The target is a dynein light chain from Alveolata, possibly a single domain of the protein, and the binder is a nanobody. The site is a patch of beta strands and neighboring loops.

Target sequence: MTERNVTWVVCEMDQDMKNDVEQQVNRAIDQKETEKEISEYIKSFFDKKYSPNWHCVVGKHFASYVTYTSKHYIFFYIGQMAILLYKL

Starting nanobody: QVQLQESGGGLVQPGGSLRLSCAASGSISDDDSVGWYRQAPGKQREPVAISINQSGPYYAEPVKGRFTISRDNAQNKVYLQMNSLKPEDTAVYYCWLYDIDEPRESWGQGTQVTVSS

Structure prediction before any mutation:
């Protein structure tokens, strides 16, 4: 039974990095209960693997206007949850 | 599921302008994301301009400063003003909506934009 699909809205990332995003989002949702905890999990992984400074925002409704390093920005939905991940 | 219908595509010379319109069959919520993707032959579909809910829009780098997205939720319409068109902008342009409350995407049928002398 399908719970929800990932909807990639904007992906300015290499394919390998996008694959990590999908894997880590699923792991975060499996292990964490709050949007804050999900954001911390994803940010921490990316800081370790791809070096700091990553930022992750998780919520249903938010605006953003951020500066980011080229090819280090992704915004997507999982059901009613929006996730922004980018690197300064 | 909301149905989307694009209009306003066509043939235009380089440097010209076009305005795309997208009519939605139902209400567009302030929380919904709406926008435009494009697909050139043999290429993957890519985002062009996305209004993420009612926040400021995302624009793909090649179109920044030339394209402007706007939405009129009262009339269930989304627009893309395309100025200073280049041959590289030639593609099928698709209207897109993400319904956050009944999570799913909706796509229009696409409208052809051709920029050629």

Numbering runs sequentially along each chain, without an antibody scheme. All structures and binding effects here are computed rather than measured, and may be mistaken.

The target's strands present Thr7, Val9, Val10, Glu12, Phe75 and Tyr77, and its loops include Lys60 to Ser64, Gly79 and Gln80. The starting nanobody, the first lead, meets them with all three CDR loops and part of its framework. Mutations always refer to the binder, and each design is built on and compared with the current lead.

Design 1 combines serine 55 to glycine and tyrosine 58 to arginine in CDR2 with proline 103 to isoleucine in CDR3. The calculation strongly disfavors it. In the lead, Ser55 touches target Ala63, Tyr58 meets Val10 and Glu12, and Pro103 rests on Gly79 and Gln80. No reliable pose emerges, so no single cause can be assigned.

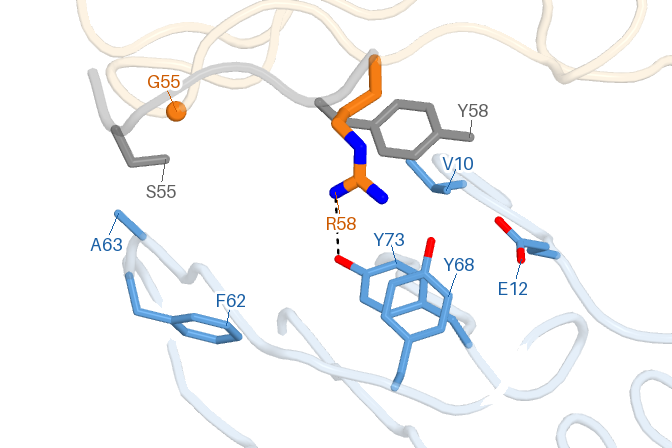
Tyrosine 58 to arginine and serine 55 to glycine near target Val10, Glu12 and Ala63, with old side chains gray, new ones orange and target residues blue. The close-ups each come from a single predicted structure, whose polar contacts are dashed; the text counts only contacts that most of the models share.

Design 2 changes glycine 56 to leucine in CDR2, and the modelled interface improves. Glycine makes no lasting contact, whereas leucine lies against target Tyr65, plausibly adding nonpolar burial. This becomes the current lead.

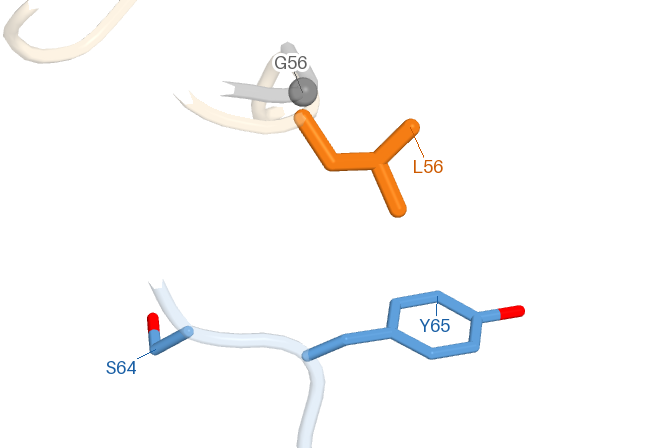
Glycine 56 to leucine, with target Ser64 and Tyr65.

Design 3 pairs serine 33 to alanine in CDR1 with isoleucine 100 to valine in CDR3. Predicted affinity is essentially unchanged. Alanine gives up the hydrogen bond to target Tyr77 but still touches the ring, and valine keeps isoleucine's contacts with Lys60, Tyr77 and Gln80. The lead stays.

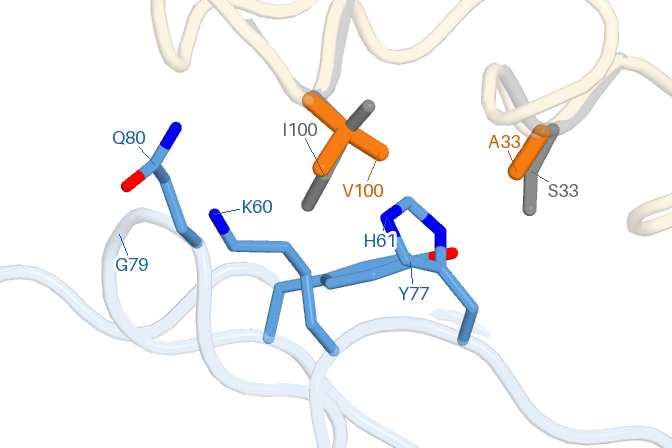
Isoleucine 100 to valine and serine 33 to alanine, with target Lys60, Tyr77 and Gln80.

Design 4 takes aspartate 31 to serine in CDR1, tyrosine 58 to arginine and isoleucine 100 to valine. It is expected to reduce affinity. Ser31 preserves the hydrogen bond to target His61, and Arg58 forms a salt bridge with Glu12 and a hydrogen bond to Tyr68. However, Val100 loses Gln80, and binder Tyr37 and Ile50 both release Val9. The new charge pair seems not to offset these losses.

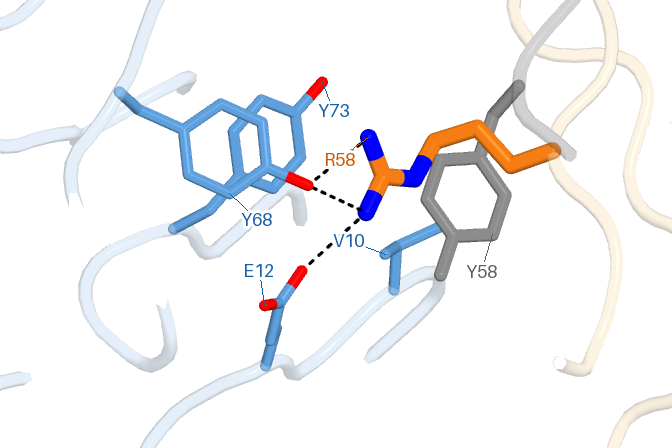
Tyrosine 58 to arginine, with target Val10, Glu12, Tyr68 and Tyr73.

Design 5 brings together serine 33 to asparagine, tyrosine 58 to phenylalanine and proline 103 to threonine. The modelled interface deteriorates sharply. The hydroxyls that bond to target Tyr77 and Glu12 are both replaced, but without a dependable pose the individual effects remain unknown.

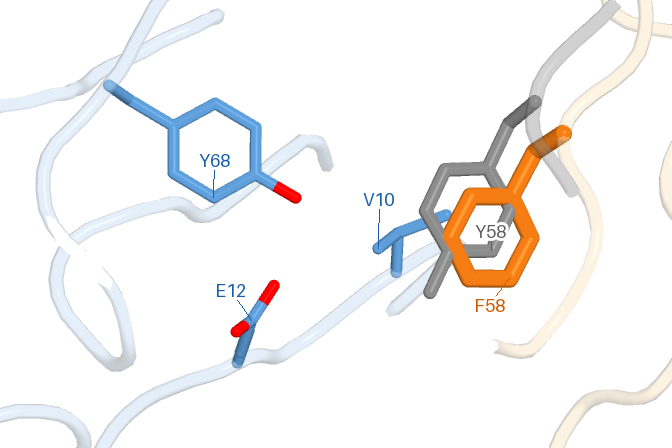
Tyrosine 58 to phenylalanine, with target Val10, Glu12 and Tyr68.

Design 6, glutamate 105 to glutamine in CDR3, is neither favored nor disfavored. Both side chains rest on target Thr7, so the charge appears unimportant here. Glu105 is retained.

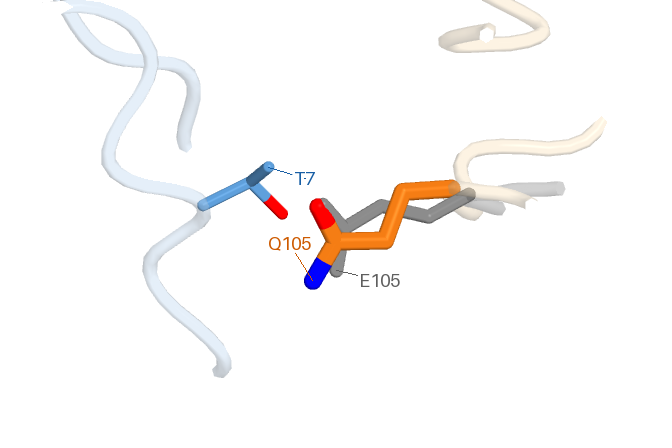
Glutamate 105 to glutamine, with target Thr7.

Design 7 joins serine 55 to glycine with proline 57 to isoleucine, both in CDR2. It is expected to enhance affinity. Gly55 only grazes target Ala63, but Ile57 reaches Phe75, which proline does not, while binder Ile52 leaves that ring. Replacing proline also frees a backbone NH for hydrogen bonding. Either mutation may contribute, and both pass into the new lead.

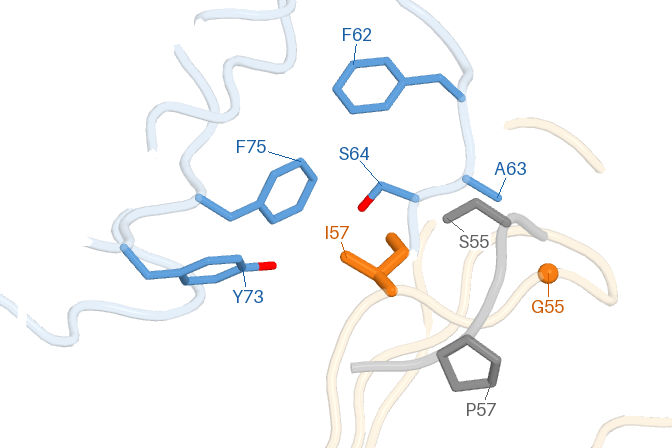
Proline 57 to isoleucine and serine 55 to glycine near target Ala63, Ser64 and Phe75, with the old binder overlaid on the new pose.

Design 8 changes tyrosine 98 to valine in CDR3 and is heavily disfavored by the calculation. Valine still touches target Thr7 and Tyr77 but cannot make tyrosine's hydrogen bond to the Gly79 backbone. The binder shifts, breaking its bonds from Ser33 to Tyr77 and from Tyr37 to Val9, which suggests that Tyr98 anchors the pose.

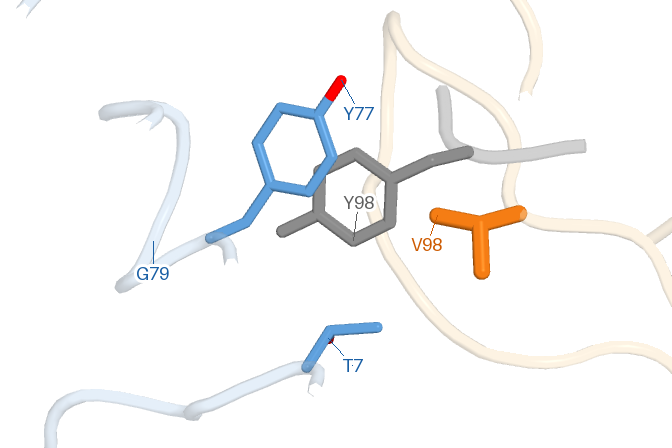
Tyrosine 98 to valine, with target Thr7, Tyr77 and Gly79.

In design 9, aspartate 31 to tyrosine is expected to reduce affinity greatly. The ring touches target His61 without aspartate's hydrogen bond, and binder Ile57 and Tyr58 lose Phe75 and Tyr73, respectively. A bulky group here may unsettle CDR2.

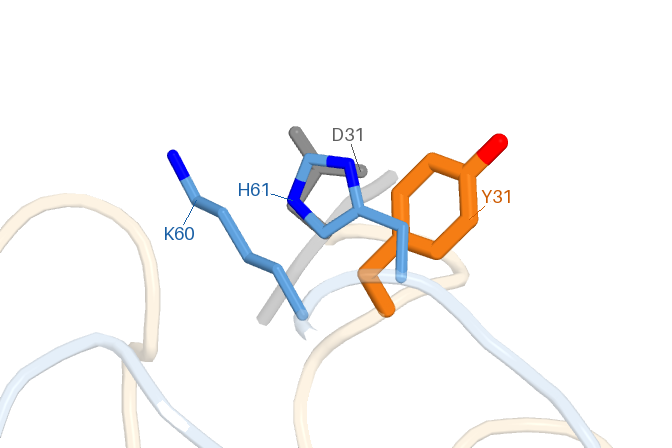
Aspartate 31 to tyrosine, with target Lys60 and His61.

Design 10 combines serine 33 to alanine, asparagine 53 to aspartate in CDR2, and isoleucine 100 to valine. The calculation favors it. Asp53 settles against target His61, which asparagine only brushes. Binder Asp31 gains a salt bridge to Lys60 and Ile57 gains Phe62, although Ala33 cannot hydrogen-bond to Tyr77 and Val100 leaves that ring. The neutral design 3 hints that position 53 matters, but it used an earlier lead. All three mutations are carried forward.

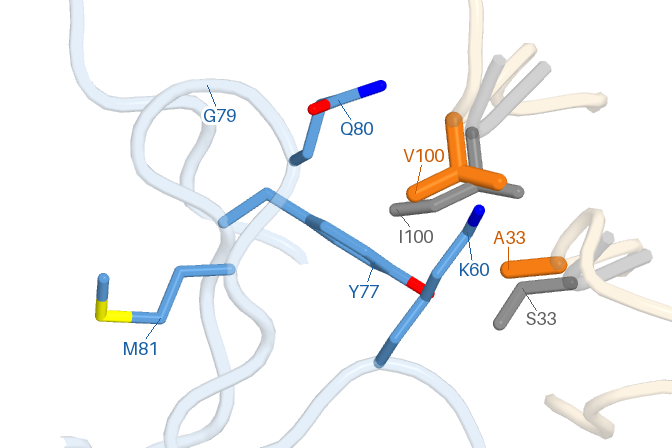
Isoleucine 100 to valine and serine 33 to alanine, with target Lys60, Tyr77 and Gln80.

With design 11, aspartate 53 to arginine, the modelled interface deteriorates badly. Arginine finds no stable partner, binder Ile52 leaves target His61, and the salt bridge from Asp31 to Lys60 disappears. A long, positive side chain probably fits poorly near this lysine-bearing loop.

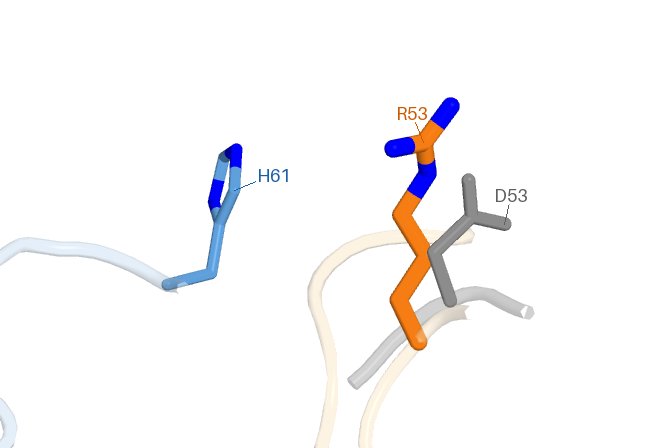
Aspartate 53 to arginine, with target His61.

Design 12, isoleucine 52 to tryptophan in CDR2, is strongly disfavored. Isoleucine touches target His61, while tryptophan also spreads over Lys60, Phe62, Tyr77 and Ala82. Yet binder Asp53 loses His61, and Ile57 loses Phe62 and Ala63. The large ring seems to win its contacts by displacing its neighbors.

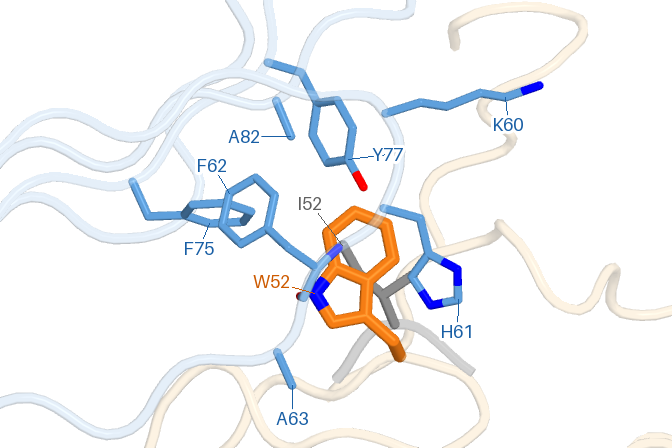
Isoleucine 52 to tryptophan, with target Lys60, His61, Phe62, Tyr77 and Ala82.

Design 13 restores two starting residues, through alanine 33 to serine and isoleucine 57 to proline. A large drop in affinity is expected. In the lead, Ile57 lies on target Phe62, Ala63 and Phe75, and its backbone bonds to Ser64 and Tyr73. Proline, lacking a backbone NH, keeps none of this. Ser33 trades Tyr77 for the Lys48 backbone, and binder Asp31 loses Lys60 and His61. Proline is the likelier cause, though it is not tested alone.

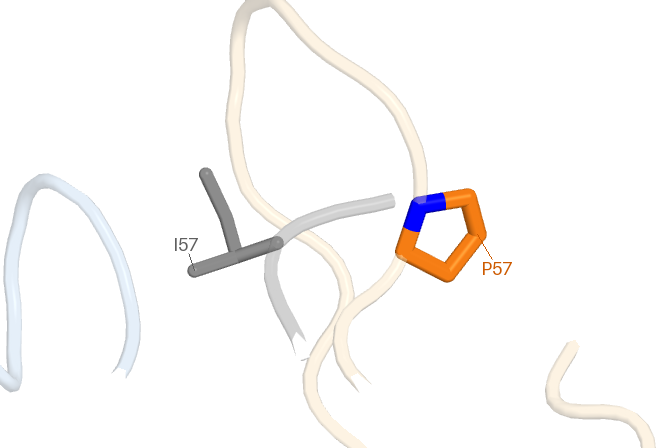
Isoleucine 57 to proline, with the old binder overlaid on the new pose.

Design 14 makes tyrosine 58 to phenylalanine alone, and the modelled interface deteriorates severely. The ring still sits on target Val10 and Tyr73, but now touches Glu12 without a hydrogen bond. Since only a hydroxyl is removed, that bond appears to be important.

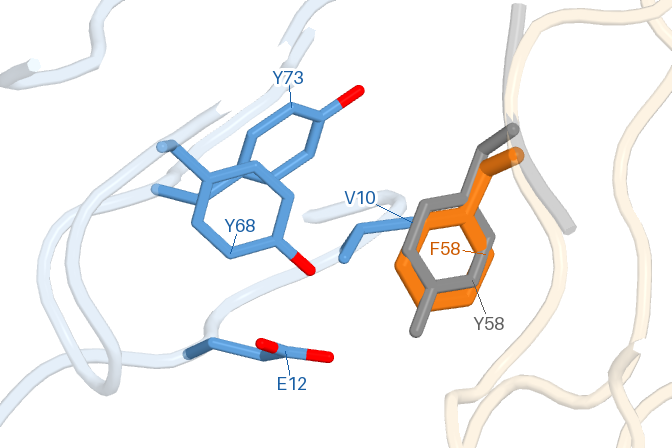
Tyrosine 58 to phenylalanine, with target Val10, Glu12 and Tyr73.

Design 15, proline 103 to alanine, leaves expected affinity about level. Alanine keeps the contact with target Gly79, and binder Glu105 drifts from Thr7 at no evident cost. Proline's rigidity seems dispensable, but the lead is unchanged.

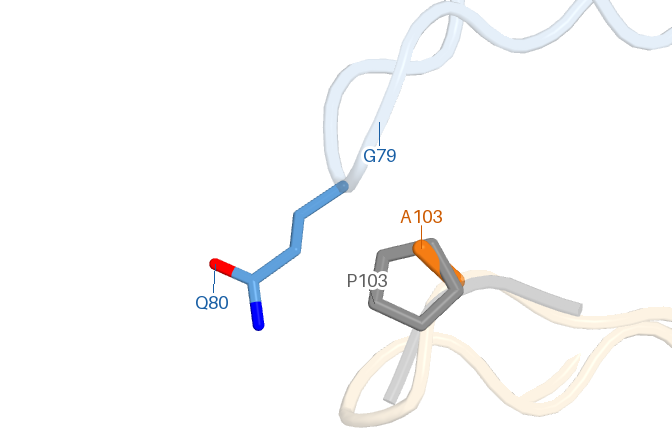
Proline 103 to alanine, with target Gly79 and Gln80.

Design 16 alters CDR2 with aspartate 53 to histidine, isoleucine 57 to tyrosine and tyrosine 58 to arginine. The calculation disfavors it by a wide margin. The residues facing target His61, Phe75 and Glu12 all change together, and no trustworthy pose remains to separate their effects.

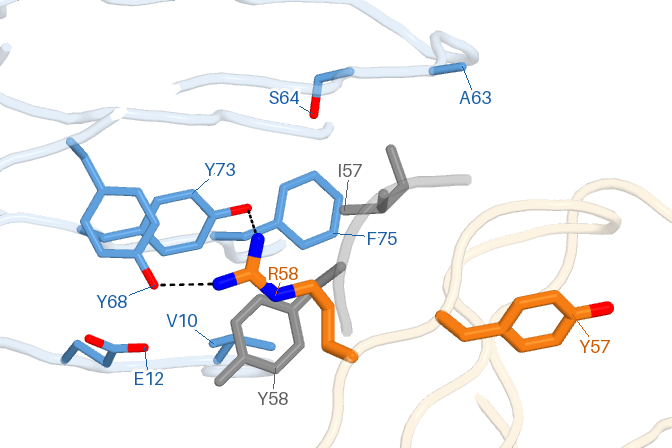
Tyrosine 58 to arginine and isoleucine 57 to tyrosine, with target Val10, Glu12, Tyr73 and Phe75.

Design 17, aspartate 53 to glycine, is expected to enhance affinity. Glycine hardly reaches target His61, but neighboring binder Ile52 gains a backbone hydrogen bond to it and regains Phe75. Extra room or flexibility may let CDR2 seat more closely, so aspartate's charge is apparently unnecessary. This is now the current lead.

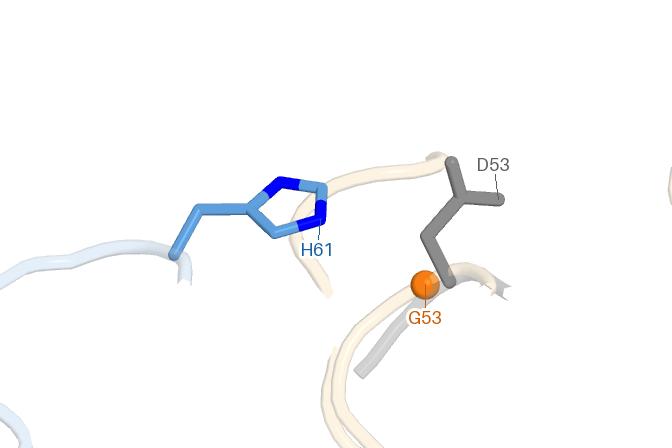
Aspartate 53 to glycine, with target His61.

Design 18 combines aspartate 31 to tyrosine, alanine 33 to glycine and isoleucine 57 to tyrosine. The modelled interface deteriorates drastically. All three positions lose steady contact, giving up target Lys60 and His61, Tyr77, and the patch around Phe75, respectively. Binder Leu56 also loses a backbone bond with Ser64. Tyr31 is already disfavored alone, but the others may add to the loss.

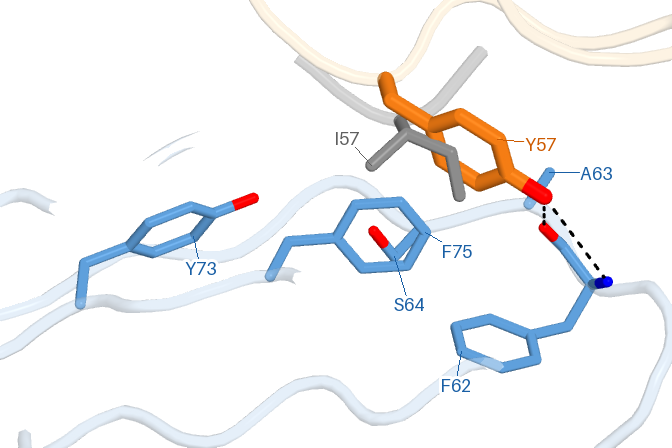
Isoleucine 57 to tyrosine, with target Phe62, Ala63, Ser64, Tyr73 and Phe75.

Design 19, aspartate 31 to leucine, is disfavored by the calculation. Leucine touches target His61 but can form neither the hydrogen bond to it nor the salt bridge to Lys60. Binder Val100 and Asp101 also lose Lys60, suggesting that Asp31 helps hold the lysine in place.

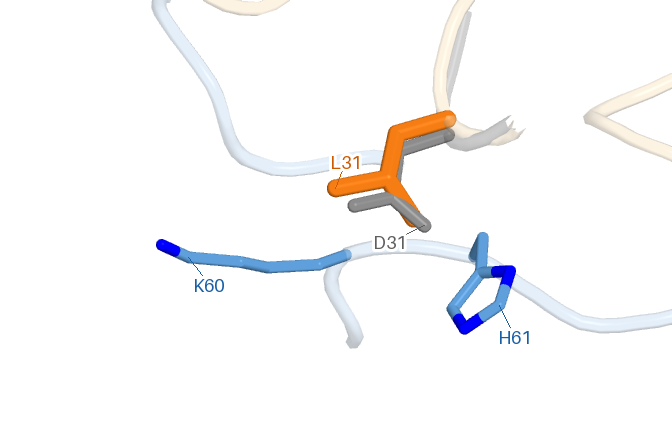
Aspartate 31 to leucine, with target Lys60 and His61.

Design 17 is the best overall, with a confidently modelled interface, and the calculation favors it far above the start. It carries the new residues Ala33, Gly53, Gly55, Leu56, Ile57 and Val100.

Final nanobody: QVQLQESGGGLVQPGGSLRLSCAASGSISDDDAVGWYRQAPGKQREPVAISIGQGLIYYAEPVKGRFTISRDNAQNKVYLQMNSLKPEDTAVYYCWLYDVDEPRESWGQGTQVTVSS

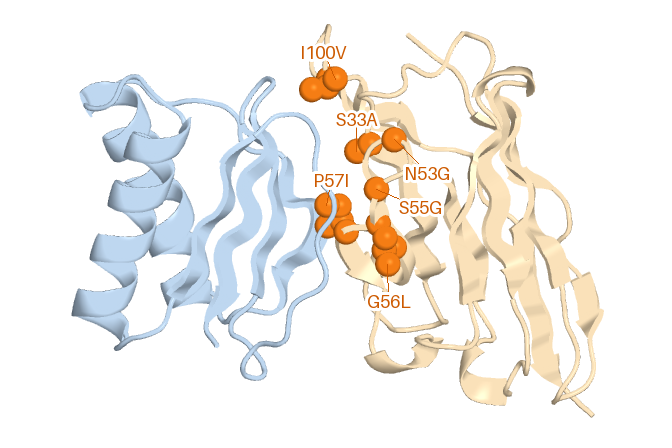
The final complex, with the target pale blue, the binder pale orange and side chains that differ from the start as orange spheres.

For this target, the predictions favor polar anchors around a close-fitting nonpolar surface. Binder position 31 is best served by aspartate, which engages target His61 and shares Lys60 with binder Asp101. Positions 58 and 98 call for tyrosine, with rings against the strands and hydroxyls bonding to target Glu12 and the Gly79 backbone. Binder Tyr37, Pro47, Ile50 and Trp96 cover target Val9 and Val10, though none is varied here.

In CDR2, the predictions favor isoleucine at 52 and 57 against target Phe75, glycine at 53 and leucine at 56, with the backbone bonding to target His61, Ser64 and Tyr73. Binder positions 33, 100, 103 and 105 appear to tolerate certain conservative or smaller replacements. The changes to avoid are tyrosine or leucine at 31, tryptophan at 52, arginine at 53, phenylalanine at 58, valine at 98 and probably proline at 57. Added contacts at one position tend not to be favored when they cost established ones elsewhere.